Biochemist: The target is the periplasmic subunit of an ABC-type glycine betaine transporter from Sphingobacteriaceae.

Target sequence: MGVCCCIFLSCGKHVNKRISLGVVSGWAEGEAMTLVAQEALNRAGYHVVLQKAAPNLLFASMDNGDTDAYMDVWLPKTHGDKVARFSKIHSTGIIYEGALLGLVVPDYVTINSIDELNKHKNQFGGRMIGIERGSGIAAATDRVLTEYNLDYVQLNSSTVAMISELQKAVREKRWIIVTGWKPHWMFARFDLKFLKDPKQVYGEAERIEAYVREGLDKEFPEVYGFFQQISFDDETMSDLLAKMEESKNQKETAKQWVDEHQDLVNTWFRKQKK

Starting minibinder: SLLRILLSKGFTPEEIKELLEELLEDDSNEESFRIFINFVNKNSGSDFSEEEIREEIKELLKRLRQ

Computed backbone of the complex, before any changes:
């Protein structure tokens, strides 16, 4: 009885500025962008909470109105069919262009395409260094081996182990193939390139977009405008991801990053034209 | 049933399998279970507890893996 009264009476006009953002654990770009968004919106007077779940559940949660936004939607292929099934969510705009999955080599490797790999098997030792067996890129790479009839094996391990092997090979100027994706901090740390995929087994470059629930524009127009404007170019995204990978406290790193990029962050809060 | 609920909301059988497998992983996210139970109960009139939903997930996965 008294608790209900206190709740209603203590709900000042700004206490219910709660904003929930979905995030998928292990998706480094989504985690980093969401922590920056949380910090920026917290500074603007909101109380941002994170909801960690699988992407399909986050889409459904937004459609129910239980999650306000999710900012790691890869389009048109990776998540396009999934988001299209929900009628009460929509895109607010592009956050990042040029997202890729593929086979990655150091810049000093003189080939540029997957269909050159069989001719250079001895230089790579017939191996590709992958990440966890259950990952989507591991499955896509198995398809690459089949579709290109490659005389290679994918060695699956952890992302940490793959990075360690990459670092050792780069230090020795040795030829190595890893599985990788962009945006990713590895491109800030090492001079790397994707091999061309003429059969498009990994697919074309995608864009990352923010999705929001129905009604966010009416309830929280400033937050809606923020998701229409938040964006990262390659340099900015690579810098953010590198700092988050080195971080021992990612929430504090997000605070420092926002401090260092205040002019950019301010552009995400411009008032929208009529 | 859980299958009927998820199918009625546009999930494909493959998407259901992937979601349910993730919910059962050893270091399962309690937030994910809470979000899932809330979604299921809100869209079906069901009143699943966490224990009940775990058993329903296990049974449905057995059927989907066949």
């Amino acid at each position: 009885m008294g608790v209900c009264c206190c709740i209603f009476l203590s709900c000042g006009k700004h206490v219910n500025k709660r904003i929930s953002l979905g995030v998928v654990s292990g998706w480094a770009e989504g985690e980093a962008m969401t922590l920056v968004a949380q910090e920026a919106l917290n500074r603007a007077g909101y109380h941002v909470v994170l909801q960690k779940a699988a992407p399909n559940l986050l889409f459904a949660s937004m459609d129910n109105g239980d999650t306000d936004a999710y900012m790691d939607v890869w389009l048109p292929k990776t998540h396009g069919d999934k988001v299209a099934r929900f009628s009460k969510i929509h895109s607010t705009g592009i956050i990042y262009e040029g997202a890729l999955l593929g086979l990655v080599v150091p810049d000093y490797v003189t080939i540029n395409s997957i269909d050159e790999l069989n001719k250079h098997k001895n230089q790579f030792g017939g191996r590709m260094i992958g990440i966890e067996r259950g990952s989507g890129i591991a499955a896509a790479t198995d398809r690459v081996l089949t579709e290109y009839n490659l005389d290679y094996v994918q060695l699956n391990s952890s992302t940490v182990a793959m990075i360690s092997e990459l670092q050792k090979a780069v230090r020795e100027k040795r030829w190595i193939i890893v599985t990788g994706w962009k945006p990713h901090w590895m491109f800030a740390r090492f001079d790397l390139k994707f091999l061309k995929d003429p059969k498009q087994v990994y697919g074309e470059a995608e864009r990352i977009e923010a999705y929001v629930r129905e009604g966010l524009d009416k309830e929280f127009p400033e937050v809606y405008g923020f998701f229409q404007q938040i964006s990262f170019d390659d340099e900015t995204m690579s810098d953010l991801l590198a700092k988050m990978e080195e971080s021992k406290n990612q929430k504090e790193t997000a605070k420092q990053w926002v401090d260092e990029h205040q002019d950019l962050v301010n552009t995400w809060f411009r008032k929208q034209k009529k | 049933s859980l299958l009927r609920i998820l199918l009625s909301k546009g999930f494909t059988p493959e998407e259901i399998k992937e979601l349910l497998e993730e919910l059962l992983e050893d270091d399962s996210n309690e937030e994910s279970f809470r979000i899932f139970i809330n979604f299921v109960n809100k869209n079906s009139g069901s009143d699943f507890s966490e224990e009940e939903i775990r058993e329903e997930i296990k049974e449905l996965l057995k059927r989907l893996r066949q």

Structural biologist: Every structure and effect on binding here is computed, not measured.

Biochemist: The first candidate puts proline in place of Phe39 and glutamate in place of Asn43, in binder helix 3. Phe39 rests against target Ala60 and Asn64, and Asn43 hydrogen-bonds to the latter. Would binding be weaker or stronger?

Structural biologist: Far weaker, the prediction says, with no reliable bound arrangement. Proline probably disrupts the helix, though either mutation could contribute. The starting design remains our baseline.

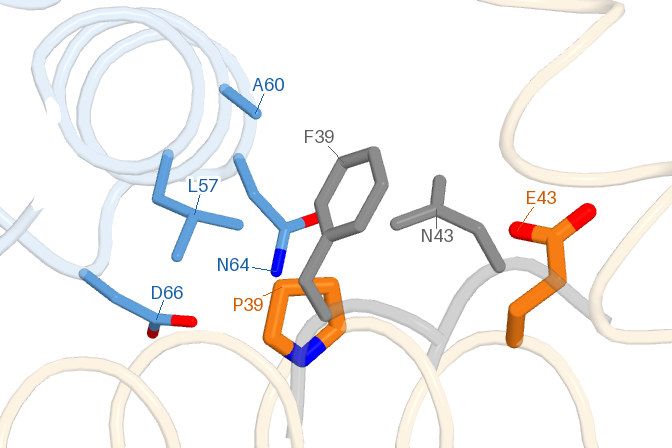
Proline in place of Phe39 and glutamate in place of Asn43, with old side chains gray, new ones orange, and target residues, including Ala60 and Asn64, blue. Each close-up shows one of several predicted models, with close polar atoms joined by dashes; some don't hold up in repeat predictions, and the text doesn't count them.

Biochemist: Take glutamine in place of loop residue Thr12, which grazes target Arg85, and histidine in place of Ile35, which meets target Leu57 from helix 3. Improvement or liability?

Structural biologist: Neither; the pair is predicted to be neutral and isn't kept. Gln12 lies against target Arg85, while His35 contacts target Gln51 and hydrogen-bonds to Ser61. Binder Glu31 loses its hydrogen bond to the target, perhaps offsetting those gains.

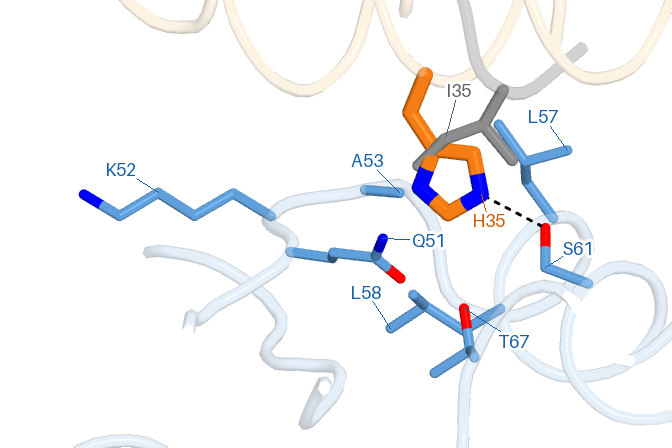
Histidine in place of Ile35, with target Gln51, Leu57 and Ser61.

Biochemist: What is the effect of tryptophan in place of Glu22 and threonine in place of Lys42? Glu22, in helix 2, brushes target Ala54; Lys42, in helix 3, bonds to target Asn64's backbone and salt-bridges Asp66.

Structural biologist: Modelled binding is essentially unaltered, so the baseline stays. Trp22 covers target Ala53 and Ala54, while Thr42 only leans on Asn64. Added packing may balance lost polar bonds.

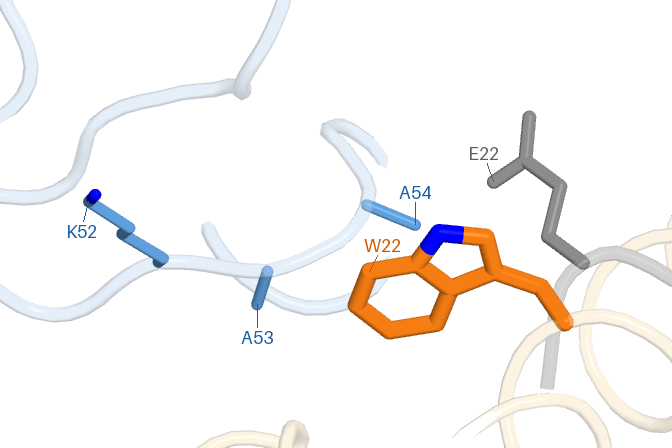
Tryptophan in place of Glu22, with target Ala53 and Ala54.

Biochemist: Is histidine in place of Leu19, with leucine in place of Glu31, an improvement? Leu19, in helix 2, touches target Leu57; Glu31, in helix 3, hydrogen-bonds to target Lys52's backbone.

Structural biologist: No, it's a large predicted step backward, leaving no dependable complex. Polar histidine may suit that hydrophobic contact poorly, and leucine's side chain cannot hydrogen-bond.

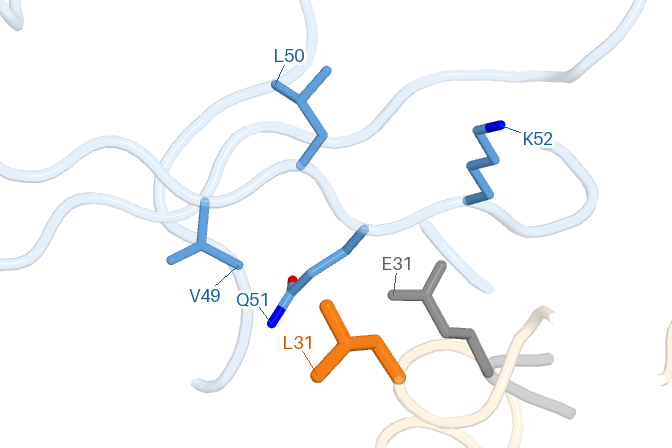
Leucine in place of Glu31, with target Gln51 and Lys52.

Biochemist: Consider leucine in place of Glu22, beside target Ala54, and tyrosine in place of Phe39, against target Ala60 and Asn64. Weaker or stronger?

Structural biologist: Roughly equal in the prediction, so neither is kept. Both positions retain their contacts, and tyrosine presumably packs much as phenylalanine does.

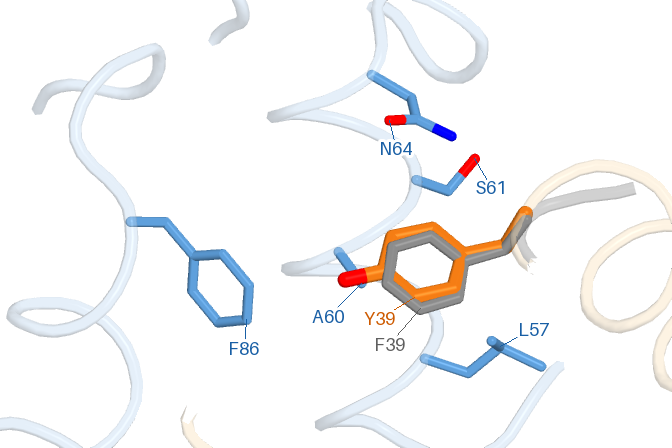
Tyrosine in place of Phe39, with target Ala60 and Asn64.

Biochemist: Does histidine in place of Asn29, a loop residue without steady target contact, help or hurt alongside lysine in place of Phe39, over target Ala60 and Asn64?

Structural biologist: The pair is a severe predicted liability, and the binder can't be placed with confidence. I suspect the cost of putting a charge where a hydrophobic ring sits.

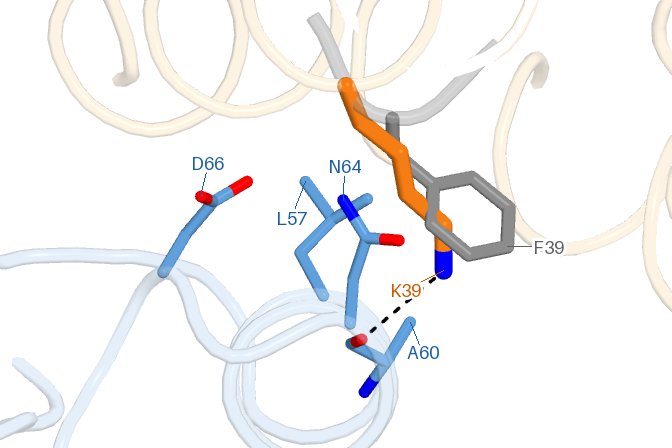
Lysine in place of Phe39, with target Ala60 and Asn64.

Biochemist: Characterise aspartate in place of Glu18, which skims target Lys82 from helix 2, plus lysine in place of Asn43, target Asn64's hydrogen-bond partner.

Structural biologist: Neutral for computed binding; the baseline holds. Asp18 has no lasting contact, and Lys43 only grazes target Asp63 and Asn64, suggesting that hydrogen bond is dispensable.

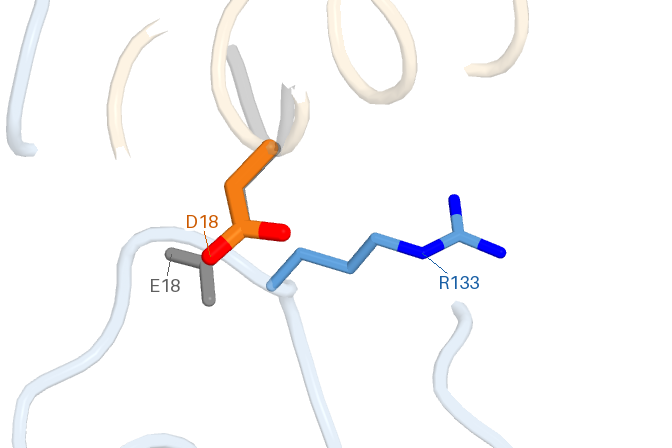
Aspartate in place of Glu18, with target Arg133 and the old binder overlaid on the new pose.

Biochemist: Is alanine in place of Phe36, with histidine in place of Asn43, an improvement? These helix 3 residues contact target Leu57 and Asn64, respectively.

Structural biologist: No, predicted binding falls, and the docking becomes uncertain. Alanine probably leaves a gap against target Leu57, although histidine may share the blame.

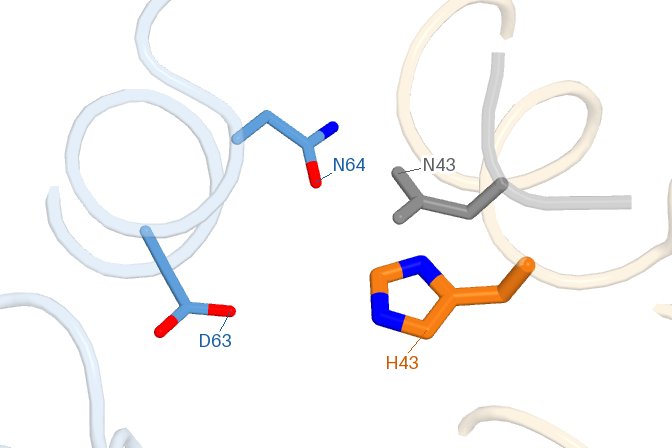
Histidine in place of Asn43, with target Asp63 and Asn64.

Biochemist: Now arginine in place of Lys9, which brushes target Phe86 from helix 1, and aspartate in place of Glu15, which salt-bridges target Arg85 from helix 2. Weaker or stronger?

Structural biologist: Probably neither, by the prediction, so the baseline stands. Arg9 hydrogen-bonds to target Asn64, and Asp15 keeps the bridge. Preserving both charges may explain the tolerance.

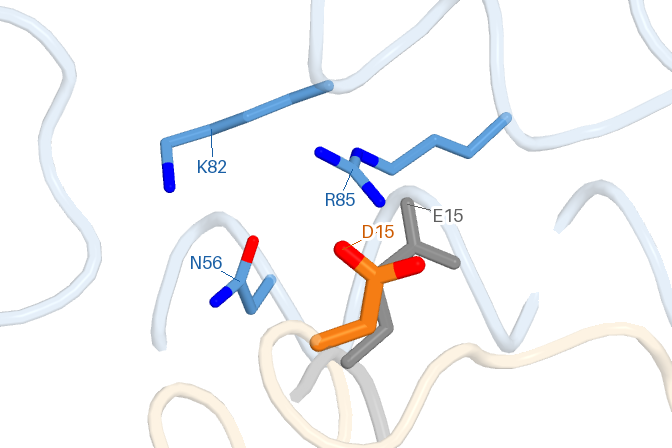
Aspartate in place of Glu15, with target Asn56, Lys82 and Arg85.

Biochemist: What about valine in place of Glu22, near target Ala54, and histidine in place of Phe36, against target Leu57: benefit or liability?

Structural biologist: A predicted liability, with no trustworthy bound structure. Histidine offers a ring but may be too polar for target Leu57; valine's part can't be separated.

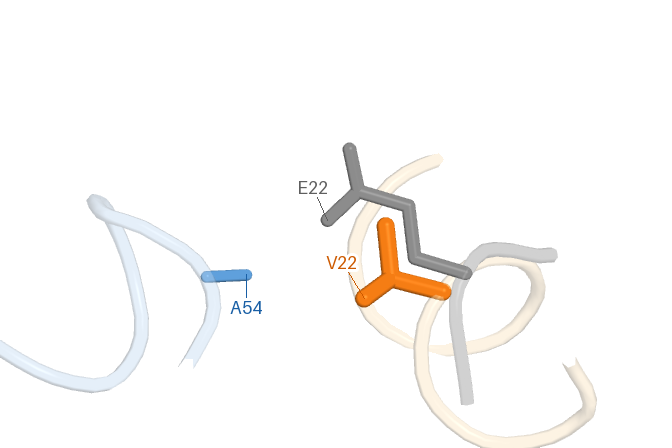
Valine in place of Glu22, overlaid on the baseline's pose, with target Ala54.

Biochemist: Characterise isoleucine in place of Leu19, which contacts target Leu57, plus serine in place of Glu31, which bonds to target Lys52's backbone.

Structural biologist: Favourable: predicted binding improves, and this becomes the baseline. Ile19 only grazes target Asn56. Ser31 keeps the hydrogen bond, and binder Ser32 adds a backbone-to-backbone one with target Lys52. The shorter serine may let the chains approach more closely.

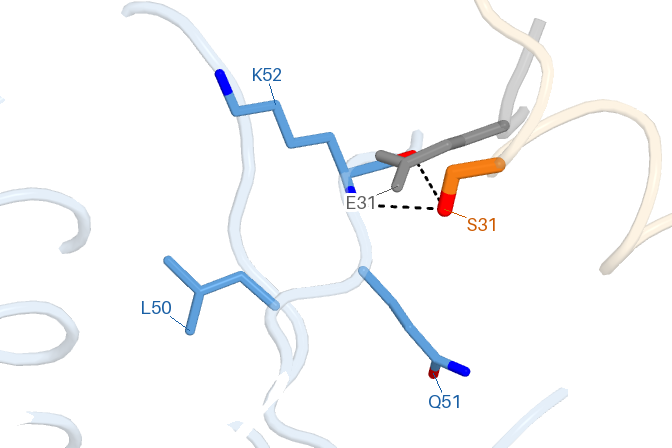
Serine in place of Glu31, with target Leu50, Gln51 and Lys52.

Biochemist: Is alanine in place of Ser32, with leucine in place of Phe39, an improvement on that? Ser32 touches target Ala53 besides bonding to Lys52; Phe39 covers target Ala60 and Asn64.

Structural biologist: Yes, a predicted improvement, and both carry forward. Those contacts persist, binder Lys9 salt-bridges target Asp63, and binder Glu22 and Asn29 hydrogen-bond to the target backbone. Both new residues favor helices and may seat helix 3 better.

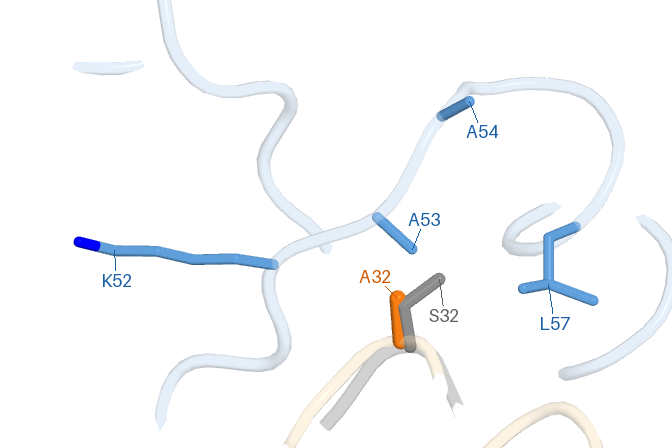
Alanine in place of Ser32, with target Lys52 and Ala53.

Biochemist: Take aspartate in place of Ser31, which contacts target Gln51 and Lys52, and glutamate in place of Asn43, bonded to target Asn64. Weaker or stronger?

Structural biologist: Expected binding is about equal, so neither stays. Asp31 preserves serine's contacts, probably because it too is short and polar. Glu43 loses touch with the target, apparently at little cost.

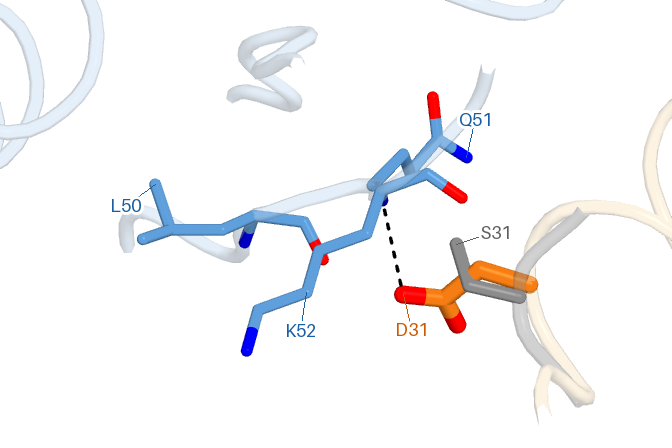
Aspartate in place of Ser31, with target Gln51 and Lys52.

Biochemist: Does phenylalanine in place of Glu22, with valine in place of Ile35, help or hurt? Glu22 now hydrogen-bonds to target Ala54's backbone; Ile35 lies against target Gln51 and Leu57.

Structural biologist: It hurts modelled binding, and both are dropped. Val35 keeps those partners, but Phe22 trades the bond for contact with target Ala53. Binder Lys9 and Asn29 also lose their polar links, which may add to the cost.

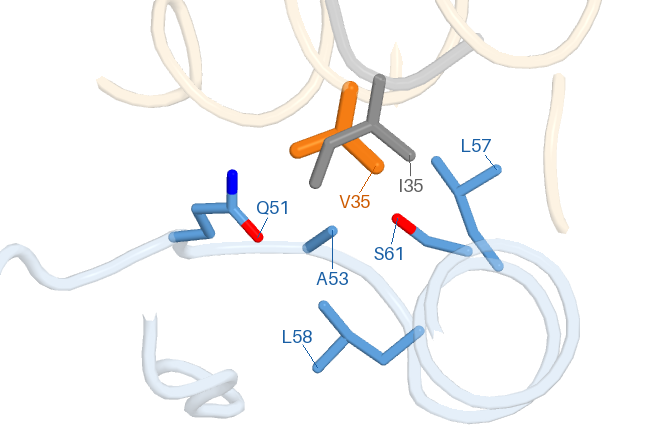
Valine in place of Ile35, with target Gln51 and Leu57.

Biochemist: Characterise leucine in place of Phe11 and lysine in place of Asn38. Phe11, in a loop, contacts target Asn56, Ala60 and Phe86; Asn38, in helix 3, skims target Asn64 and Asp66.

Structural biologist: Favourable: computed binding improves, and both are kept. Leu11 gives up target Phe86, Lys38 salt-bridges target Asp66, and binder Lys9 gains a hydrogen bond to target Asn64. The added charge pair plausibly helps, though neither mutation appears alone.

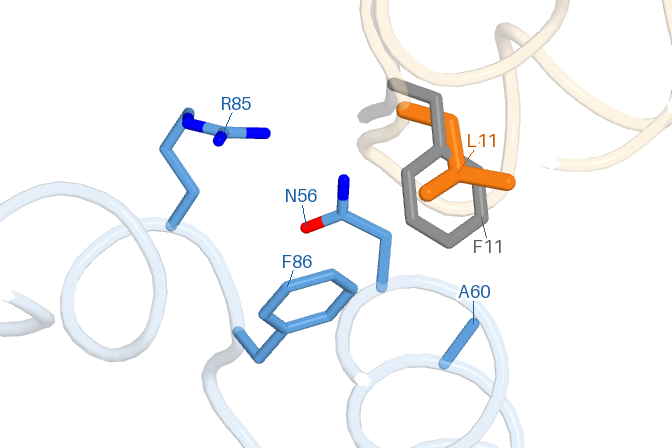
Leucine in place of Phe11, with target Asn56, Ala60 and Phe86 and the old binder overlaid on the new pose.

Biochemist: Which design is best overall?

Structural biologist: That one, predicted to bind far better than the start. It carries the new Leu11, Ile19, Ser31, Ala32, Lys38 and Leu39: SLLRILLSKGLTPEEIKEILEELLEDDSNESAFRIFIKLVNKNSGSDFSEEEIREEIKELLKRLRQ

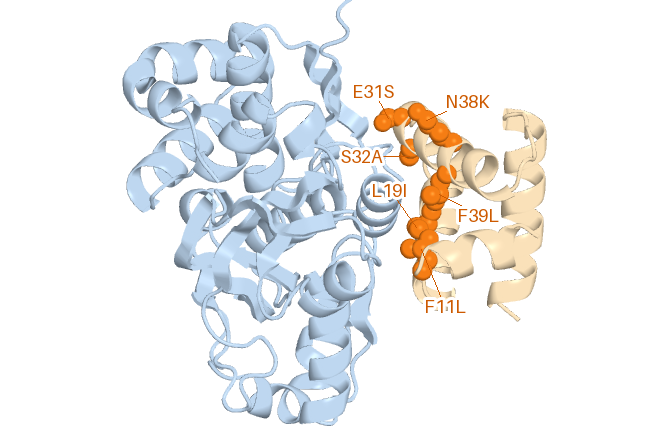
The final complex, with the target pale blue, the binder pale orange and mutated side chains as orange spheres.

Biochemist: What does this target want from a binder?

Structural biologist: The predictions favor hydrophobic side chains at binder positions 19, 35 and 36 around target Leu57, and at 11 and 39 over target Ala60, where leucine suffices. They favor a short polar residue at 31 and a small one at 32, beside target Lys52's backbone.

Around that core, binder lysines 9, 38 and 42 pair with target Asp63 or Asp66, and binder Glu15 with target Lys82 and Arg85. Binder position 43 seems tolerant. Avoid proline or lysine at 39, alanine or histidine at 36, His19 with Leu31, and Phe22 with Val35. Since the mutations come in pairs, each single-position preference remains an inference.